# Substitutions in a helical minibinder against a bacterial globin

The starting design was a 65-residue minibinder whose two helices lay against a bacterial globin domain-containing protein. Every structure and binding effect described here was computed, and none was measured.

Target sequence: MTPHDIHLIRHSFNLVQPHAADTAQQFYENLFAADPGLRELFRTDIRHQGERLMTMLAAAIRVLDDPYTLHAALRLLGRRHAGYGVHTEHYATVGGALIKTLRDGLGDAFTAEVHDAWVAMYGVVSRTMIEAAREGAVA

Starting design: MTIEEALEIVEKEIEEMKKRIEELEESGDNSEEAKRELRIYQVALQIAKFYYFLLQIQKVKEKNQ

Computed backbone of the complex, before any changes:
């Protein structure tokens, strides 16, 4: 990811953040459209789950230019997940729902550059989590 | 390890991280070391919550297959 990509992500997130509750609701609707069976997870508390999405995104965006903090956090977690990993297809399902949600919320502001920056960011996070879980399982 | 066991482990990690964050915030320690540790735990907490979410998805998918 380049400094320009980080700028695009931060700028577009700032445009979405005033609409955090609507964005979170749209994410879950897009997730359930992609995989209807997931509705059973979230029947009772979609509002609280929506607040978690925006908080997770804000945290990820905060450390995009601080790889030391990101890797230290993942090392802290990776040692405790030994023996169990999340299948890559579930990362892909969630990533797709996130990208669609940003497109829905940003409209014309969701340019090809903004799209590519968000895809790159999600790829870094998901690949790093997958690799950390794999290292824990082997060790 | 079963997915139920993995979920339980991650739940305990989340609670431990919350407790450590509270301790750091209440300590009054403004050193760069304390600030860095607080930031690491805040990020780790959100990653753990995201990982918990993914585990819940996997649990549903395994039961429906």
């Amino acid at each position: 990811m380049t400094p320009h990509d980080i700028h695009l992500i931060r700028h577009s997130f700032n445009l979405v953040q005033p609409h955090a509750a609507d964005t979170a609701q749209q994410f879950y609707e897009n997730l359930f459209a992609a995989d209807p069976g997931l509705r059973e997870l979230f029947r009772t508390d979609i509002r609280h789950q929506g607040e978690r999405l925006m908080t997770m995104l804000a945290a990820a965006i905060r450390v995009l230019d601080d790889p030391y903090t990101l890797h230290a956090a993942l090392r802290l977690l990776g040692r405790r997940h030994a023996g169990y990993g999340v299948h890559t297809e579930h990362y892909a399902t969630v990533g797709g729902a996130l990208i669609k949600t940003l497109r829905d919320g940003l409209g014309d502001a969701f340019t090809a550059e903004v799209h590519d920056a968000w895809v790159a960011m999600y790829g870094v996070v998901s690949r790093t989590m997958i690799e950390a879980a794999r290292e824990g399982a082997v060790a | 390890m079963t997915i139920e066991e993995a979920l339980e482990i991650v739940e305990k990690e989340i609670e431990e991280m919350k407790k450590r964050i509270e301790e750091l915030e209440e300590s009054g320690d403004n050193s760069e070391e304390a600030k860095r540790e607080l930031r690491i735990y805040q990020v780790a907490l959100q990653i753990a919550k995201f990982y918990y979410f993914l585990l819940q998805i996997q649990k549903v998918k395994e039961k429906n297959q």

The binder's second helix made most of the interface, setting Val43, Ile47, Phe50, Phe53 and Leu54 against largely hydrophobic target side chains. The first helix ran past target Leu76, Arg80 and Tyr84. Each round altered the binder in the current lead, the best design up to that point.

## Round 1: arginine 39 to isoleucine, alanine 44 to glycine, glutamine 46 to proline, phenylalanine 53 to tryptophan

Predicted affinity was higher than for the starting design. Binder Trp53 kept the phenylalanine's contacts with target Phe27, Tyr28, Phe42 and Val94 and added Leu31, suggesting that the larger ring filled this hydrophobic pocket better. Binder Pro46 lay against target Thr55 and Ala59, Gly44 only grazed the surface, and Ile39 gave up a salt bridge to target Asp66. Glycine and proline usually destabilize helices, so not every substitution necessarily helped. All four were carried forward.

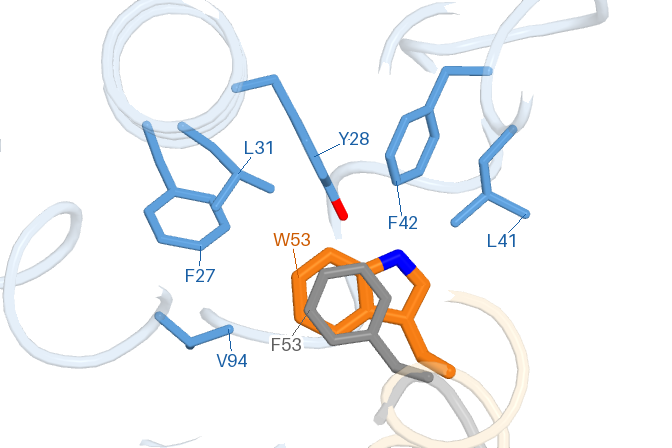
Phenylalanine 53 to tryptophan beside target Phe27, Leu31 and Phe42, with the old side chain gray, the new one orange and target residues blue. Each close-up shows one of several predicted models, with close polar atoms joined by dashes; some don't hold up in repeat predictions, and the text doesn't count them.

## Round 2: glutamate 13 to leucine, methionine 17 to isoleucine, lysine 49 to arginine

This variant was predicted to bind better and became the current lead. Binder Leu13 stayed against target Arg80 and also reached Leu77, plausibly extending the first helix's hydrophobic contact. Binder Ile17 took over the methionine's place on target Leu76, while Arg49 only brushed target Arg52, losing a backbone hydrogen bond. Their separate contributions were unresolved.

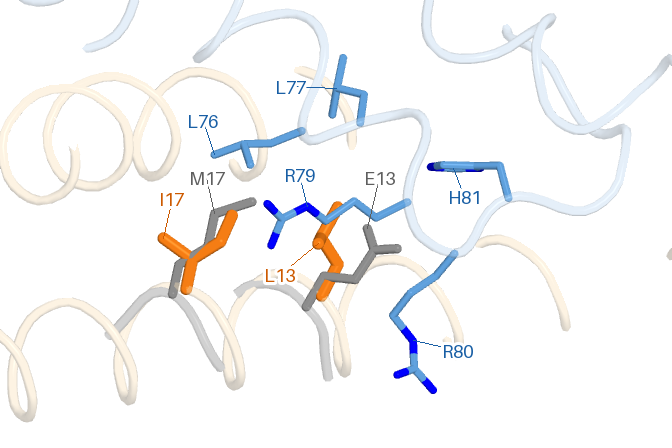
Glutamate 13 to leucine and methionine 17 to isoleucine, near target Leu76, Leu77 and Arg80.

## Round 3: tyrosine 51 to tryptophan, tryptophan 53 to serine, glutamine 58 to valine

The predicted effect was strongly negative, and the current lead stayed. Binder Ser53 kept a hydrogen bond to target Gln49 but vacated the pocket around Phe27, Leu31 and Phe42. Binder Val58 could not replace the glutamine's hydrogen bonds to the backbone of target Gly85 and His87. Since binder Trp51 retained the tyrosine's partners, those losses seemed the likelier causes.

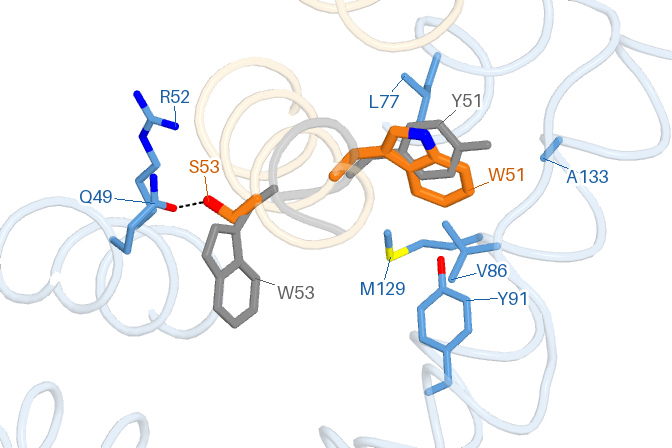
Tyrosine 51 to tryptophan and tryptophan 53 to serine, with target Gln49, Val86 and Met129.

## Round 4: alanine 6 to isoleucine, glycine 44 to methionine, leucine 54 to isoleucine, glutamine 58 to isoleucine

By the model, this variant was far less likely to bind, and it was dropped. Binder Ile6 gained target His81, and Met44 settled against target Ala73 and Leu76. However, binder Ile54 traded target Val86 for Val94, and Ile58 lost the hydrogen bonds to the target loop at Gly85 and His87. A poorer fit to that loop may have outweighed the added packing.

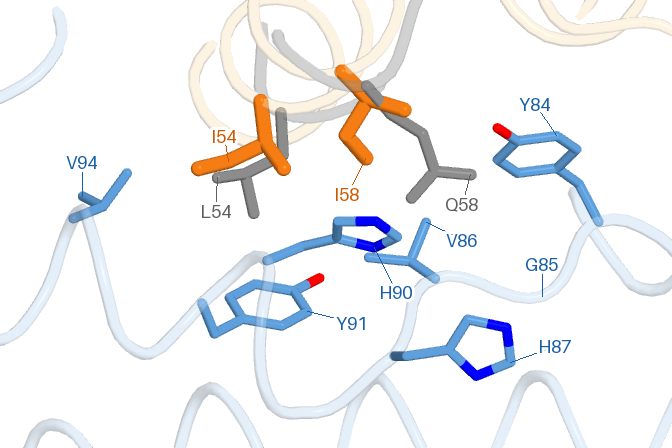
Glutamine 58 to isoleucine and leucine 54 to isoleucine, beside target Gly85, Val86 and His87.

## Round 5: methionine 1 to glutamine, leucine 13 to histidine, leucine 54 to histidine

Predicted affinity was much lower, so nothing was kept. Binder Gln1 shifted from target Ala82 and Tyr84 to Gly83, and both histidines reached additional target residues. Contact alone evidently did not suffice: binder His54 put a polar ring among target Val86, Tyr91 and Val94, where shedding its water may have been costly.

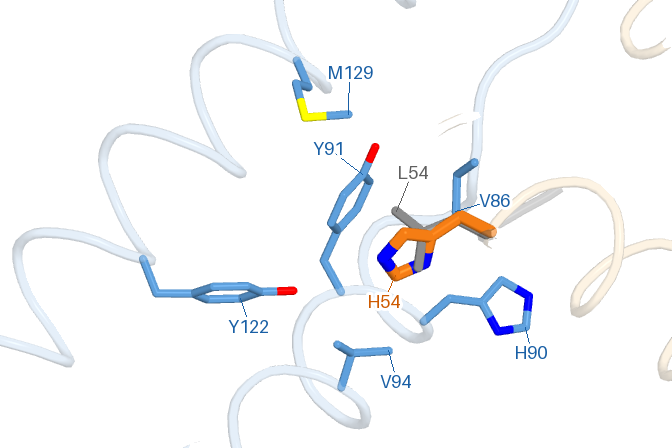
Leucine 54 to histidine, among target Val86, Tyr91 and Val94.

## Round 6: valine 43 to leucine, glycine 44 to glutamate, proline 46 to tryptophan

The combination was predicted to be highly deleterious and was discarded. The variant could not be placed reliably on the target. In the current lead, these compact binder residues faced a stretch including target Thr55, Ala59 and Ala73, which perhaps had little room for added bulk and charge.

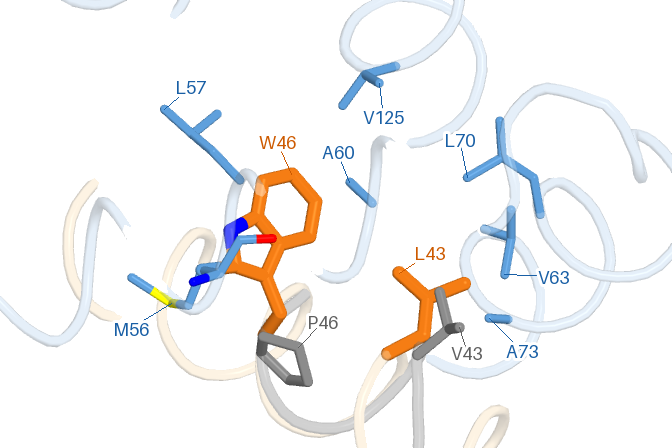
Valine 43 to leucine and proline 46 to tryptophan, with target Met56, Val63 and Ala73.

## Round 7: isoleucine 9 to arginine, isoleucine 40 to valine, valine 43 to alanine

The design was predicted to bind worse than the current lead and was set aside. Binder Val43 had rested on target Ala59, Val63 and Ala73, a patch that alanine scarcely reached. Binder Val40 kept the isoleucine's partners and added target Leu76, while Arg9 moved from target Arg80 to Ala82. Lost packing at binder position 43 was one plausible cause.

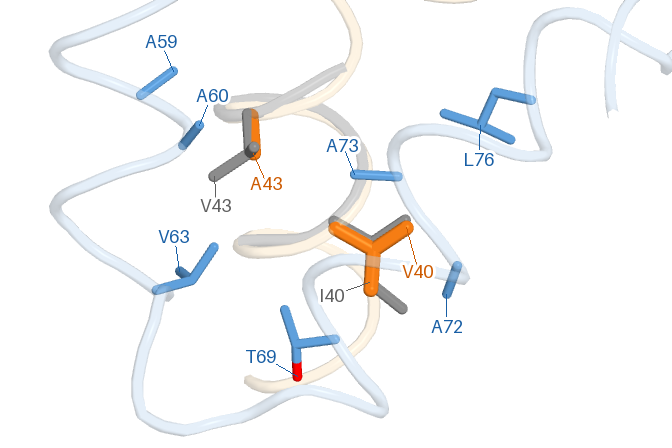
Isoleucine 40 to valine and valine 43 to alanine, facing target Ala59, Val63 and Ala73.

## Round 8: isoleucine 3 to tyrosine, phenylalanine 50 to tryptophan, leucine 54 to isoleucine

A large fall in predicted affinity left the current lead in place. Binder Tyr3 remained on target Tyr84, while Ile54 again lost target Val86. Binder Trp50 added target Phe27 and Arg52, but neighboring Trp53 lost its contact with that arginine. The bigger ring may have crowded the site, or isoleucine's branching may have fitted poorly.

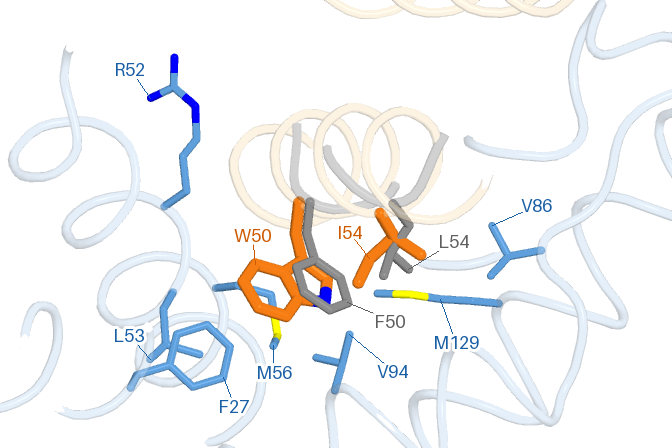
Phenylalanine 50 to tryptophan and leucine 54 to isoleucine, with target Phe27, Met56 and Val86.

## Round 9: valine 10 to lysine, lysine 61 to leucine, lysine 63 to glutamine

These substitutions were predicted to be roughly neutral and were not adopted. Binder positions 61 and 63 lost their salt bridges to target Asp35 and Glu40, although Leu61 preserved the lysine's packing. Binder Lys10 gained hydrogen bonds to the backbone of target Leu77 and Arg80. Either the salt bridges mattered little or the gains offset them.

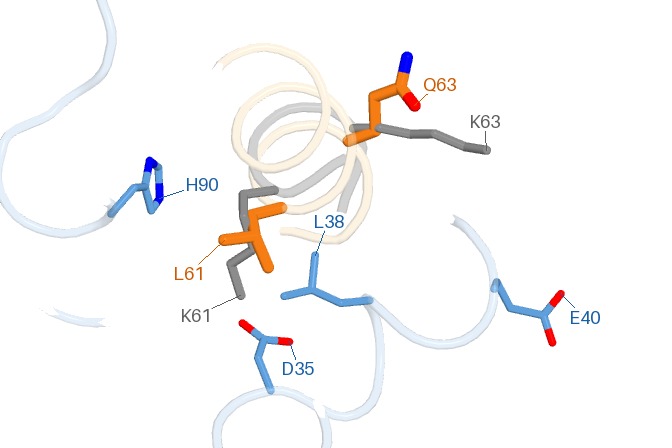
Lysine 61 to leucine and lysine 63 to glutamine, near target Asp35 and Glu40.

## Round 10: glutamate 16 to alanine, proline 46 to alanine, leucine 54 to serine

Binding was predicted to be far worse, and the variant was rejected. No dependable arrangement of the complex emerged. Alanine could not maintain binder Glu16's salt bridge to target Arg80, and small, polar serine was probably a poor replacement for binder Leu54 against target Val86 and Tyr91.

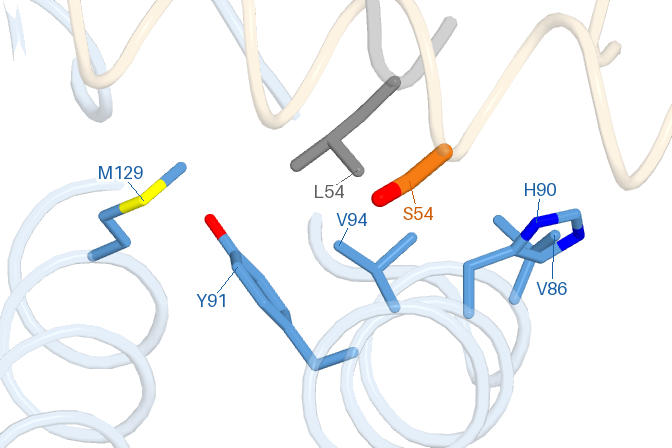
Leucine 54 to serine, with target Val86, Tyr91 and Val94.

## Round 11: isoleucine 39 to threonine, isoleucine 47 to tyrosine, arginine 49 to glycine, tryptophan 53 to tyrosine

The model made binding much less likely, so the current lead stood. Binder Tyr53 kept target Phe42 but lost Phe27, Leu31 and Val94, suggesting that not every aromatic ring suited the pocket. Binder Tyr47 left target Ala73 and Leu77 and brought a hydroxyl group into the nonpolar surroundings of target Leu70 and Val125. Binder positions 39 and 49 remained peripheral.

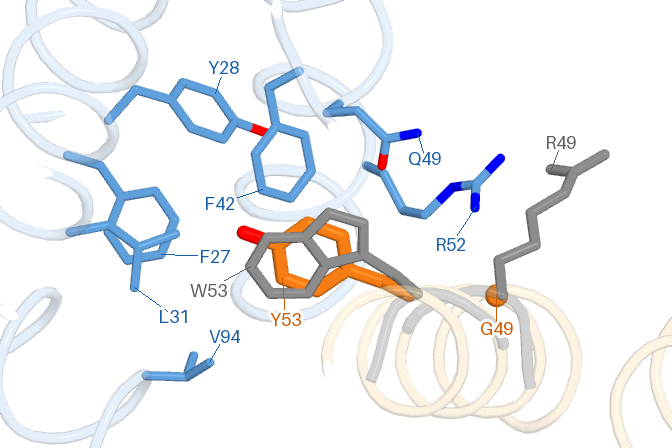
Tryptophan 53 to tyrosine and arginine 49 to glycine, near target Phe27, Phe42 and Arg52.

## Round 12: alanine 6 to serine, arginine 36 to glutamine, leucine 55 to methionine

Predicted affinity was essentially unchanged, and the current lead was retained. Binder Ser6 added a hydrogen bond to the backbone of target Ala82, Gln36 exchanged packing on target Tyr68 for a hydrogen bond to Thr69, and binder Met55 stayed on target Val86. Hydrogen bonds at an interface's edge compete with water, which may explain the lack of gain.

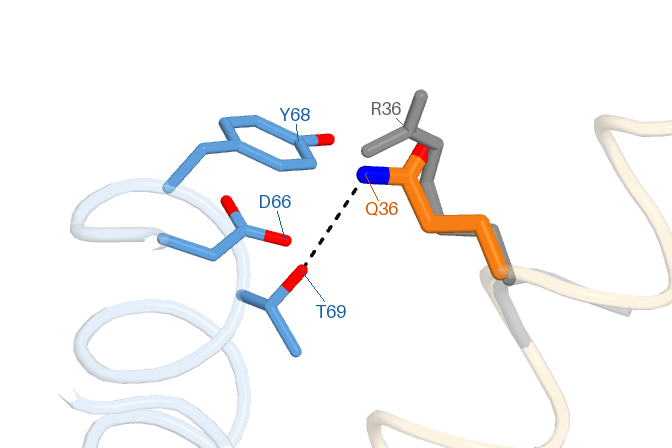
Arginine 36 to glutamine, beside target Asp66, Tyr68 and Thr69.

## Round 13: isoleucine 9 to valine, isoleucine 47 to alanine, tyrosine 51 to tryptophan, tryptophan 53 to serine

This set had a strongly negative predicted effect and was dropped. Binder Ser53 hydrogen-bonded to target Gln49 and Arg52 but again emptied the hydrophobic pocket, probably a major cost. Binder Ala47 loosened its contact with target Leu74 and Leu77, Val9 moved from target Arg80 to Ala82, and binder Trp51 added target Tyr91.

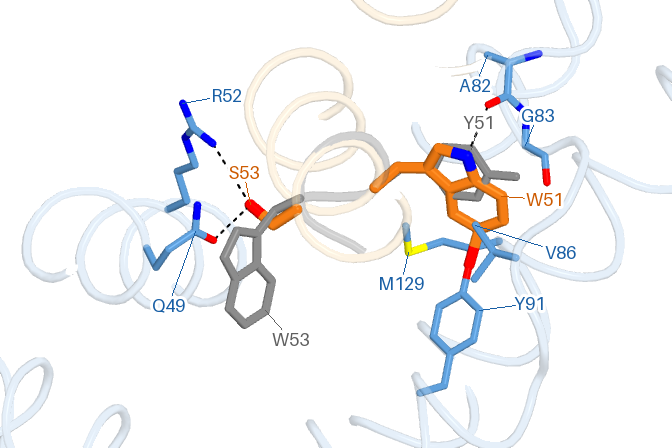
Tyrosine 51 to tryptophan and tryptophan 53 to serine, with target Gln49, Arg52 and Tyr91.

## Round 14: leucine 13 to glutamate, isoleucine 39 to arginine, proline 46 to glutamate, isoleucine 47 to valine

Predicted affinity was lower, and none of these was carried forward. Binder Arg39 did not recover its original salt bridge, and Val47 lost target Ala73 and Leu77 while gaining Met129. Binder Glu13 and Glu46 lay against target Leu77 and Met56 respectively, so charge beside nonpolar surface may have contributed.

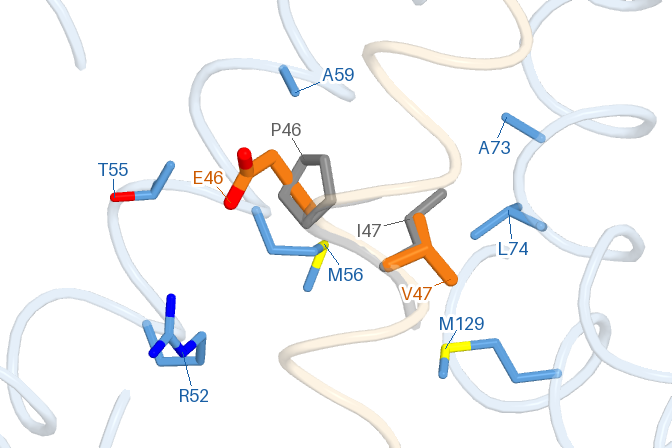
Isoleucine 47 to valine and proline 46 to glutamate, near target Thr55, Met56 and Leu74.

## Round 15: valine 43 to methionine, tryptophan 53 to serine, isoleucine 57 to lysine

The variant was predicted to bind much worse and was discarded. Its placement was too uncertain to assign contacts. Removing binder Trp53 was again a likely cause, although a longer side chain near target Val63, or a charge where binder Ile57 had met target Leu38 and His90, could also have hurt.

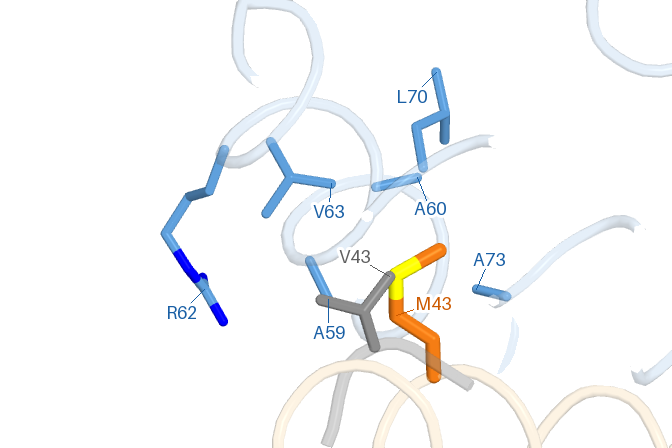
Valine 43 to methionine, with target Ala59, Val63 and Ala73.

## Round 16: lysine 12 to glutamate, isoleucine 47 to alanine, arginine 49 to lysine

The predicted effect was about neutral, leaving the current lead unchanged. Binder Ala47 only skimmed target Leu74 and Leu77, where isoleucine had packed. Meanwhile, binder Glu12 formed a salt bridge with target Arg80, and Lys49 rested against target Arg52. Either these gains compensated, or binder Ile47 mattered less than its central location suggested.

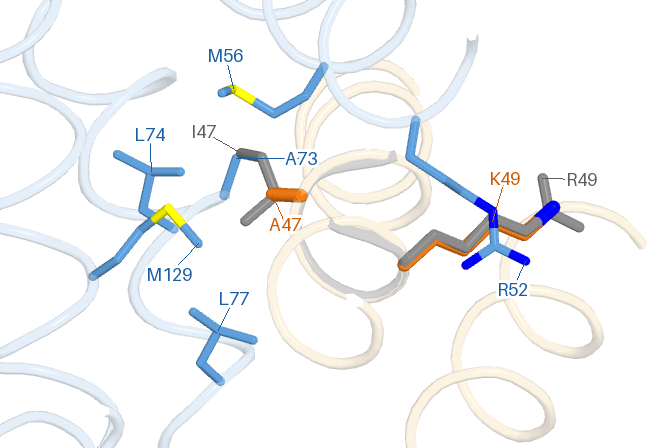
Isoleucine 47 to alanine and arginine 49 to lysine, near target Arg52, Leu74 and Leu77.

## Round 17: isoleucine 40 to arginine, valine 43 to aspartate, arginine 49 to methionine

By the model, binding became far less likely, and the set was rejected. The prediction gave no trustworthy bound structure. Binder Ile40 and Val43 had covered a mostly nonpolar patch including target Val63, Ala72 and Ala73, which probably could not compensate for burying charged groups.

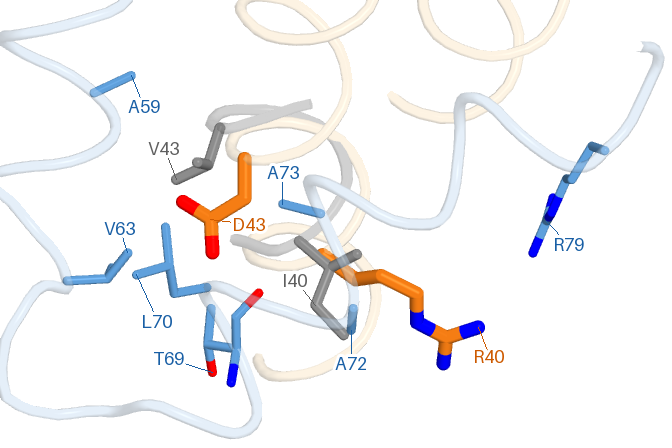
Isoleucine 40 to arginine and valine 43 to aspartate, laid onto the earlier design's pose beside target Val63, Thr69 and Ala73.

## Round 18: isoleucine 39 to methionine, leucine 54 to alanine, isoleucine 57 to glutamate

These changes were predicted to be severely deleterious and were not kept. Binder Ala54 no longer reached target Tyr91. Binder Glu57 gained a hydrogen bond to target His90 but sat near the like charge of target Asp35. Lost packing and repulsion plausibly outweighed the closer fit of binder Met39 against target Arg62, Val63 and Thr69.

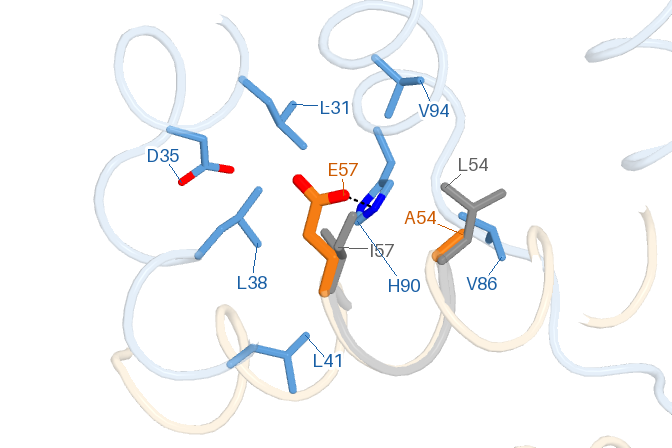
Isoleucine 57 to glutamate and leucine 54 to alanine, with target Asp35, Val86 and His90.

## Round 19: lysine 12 to arginine, glutamate 16 to valine, phenylalanine 50 to leucine, leucine 54 to methionine

Predicted affinity was far lower than that of the current lead, which stayed. Binder positions 12 and 16 both let go of target Arg80, removing a salt bridge, and Leu50 lost the phenylalanine's contacts with target Leu53 and Val94. Binder Met54 added target His90 and Val94, but apparently could not make up the difference.

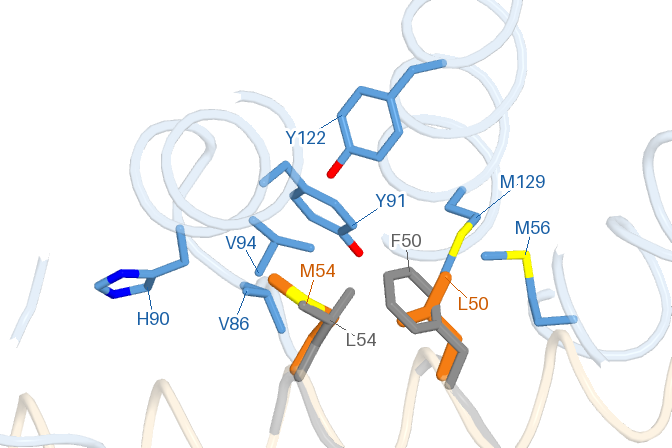
Leucine 54 to methionine and phenylalanine 50 to leucine, among target Met56, Val94 and Met129.

## The final design and the target's preferences

The best design was the one from round 2, predicted to bind far better than the start. It combined the substitutions of the first two rounds, giving binder Leu13, Ile17, Ile39, Gly44, Pro46, Arg49 and Trp53.

Final design: MTIEEALEIVEKLIEEIKKRIEELEESGDNSEEAKRELIIYQVGLPIARFYYWLLQIQKVKEKNQ

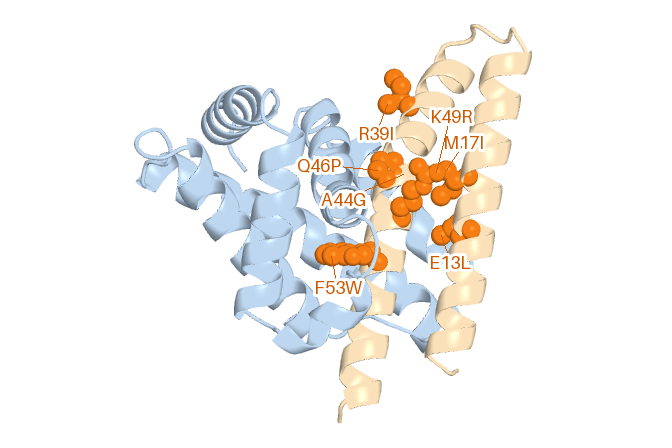
The final complex, with the target pale blue, the binder pale orange and side chains that differ from the start as orange spheres.

Because substitutions always came in groups, preferences at single positions remained inferences. The predictions favored a hydrophobic face on the binder's second helix: tryptophan at 53 against target Phe27, Leu31 and Phe42, phenylalanine at 50 against target Met56 and Val94, and leucine at 54 against target Val86 and Tyr91. Every variant that replaced one of these was predicted to bind far worse, even when the replacement was chemically similar.

Around that core, the predictions favored aliphatic side chains at binder positions 13, 40 and 57, valine at 43, and compact residues at 44 and 46. They also favored binder Gln58 for hydrogen bonding to the target's loop backbone and binder Glu16 opposite target Arg80. Binder positions 6, 10, 36, 55, 61 and 63 appeared more forgiving, and 47 accepted alanine in one combination. The changes to avoid, by the model, were shrinking or reshaping the core side chains, adding bulk across binder positions 43, 44 and 46, placing charges on the target's nonpolar patches, and bringing an acid close to target Asp35.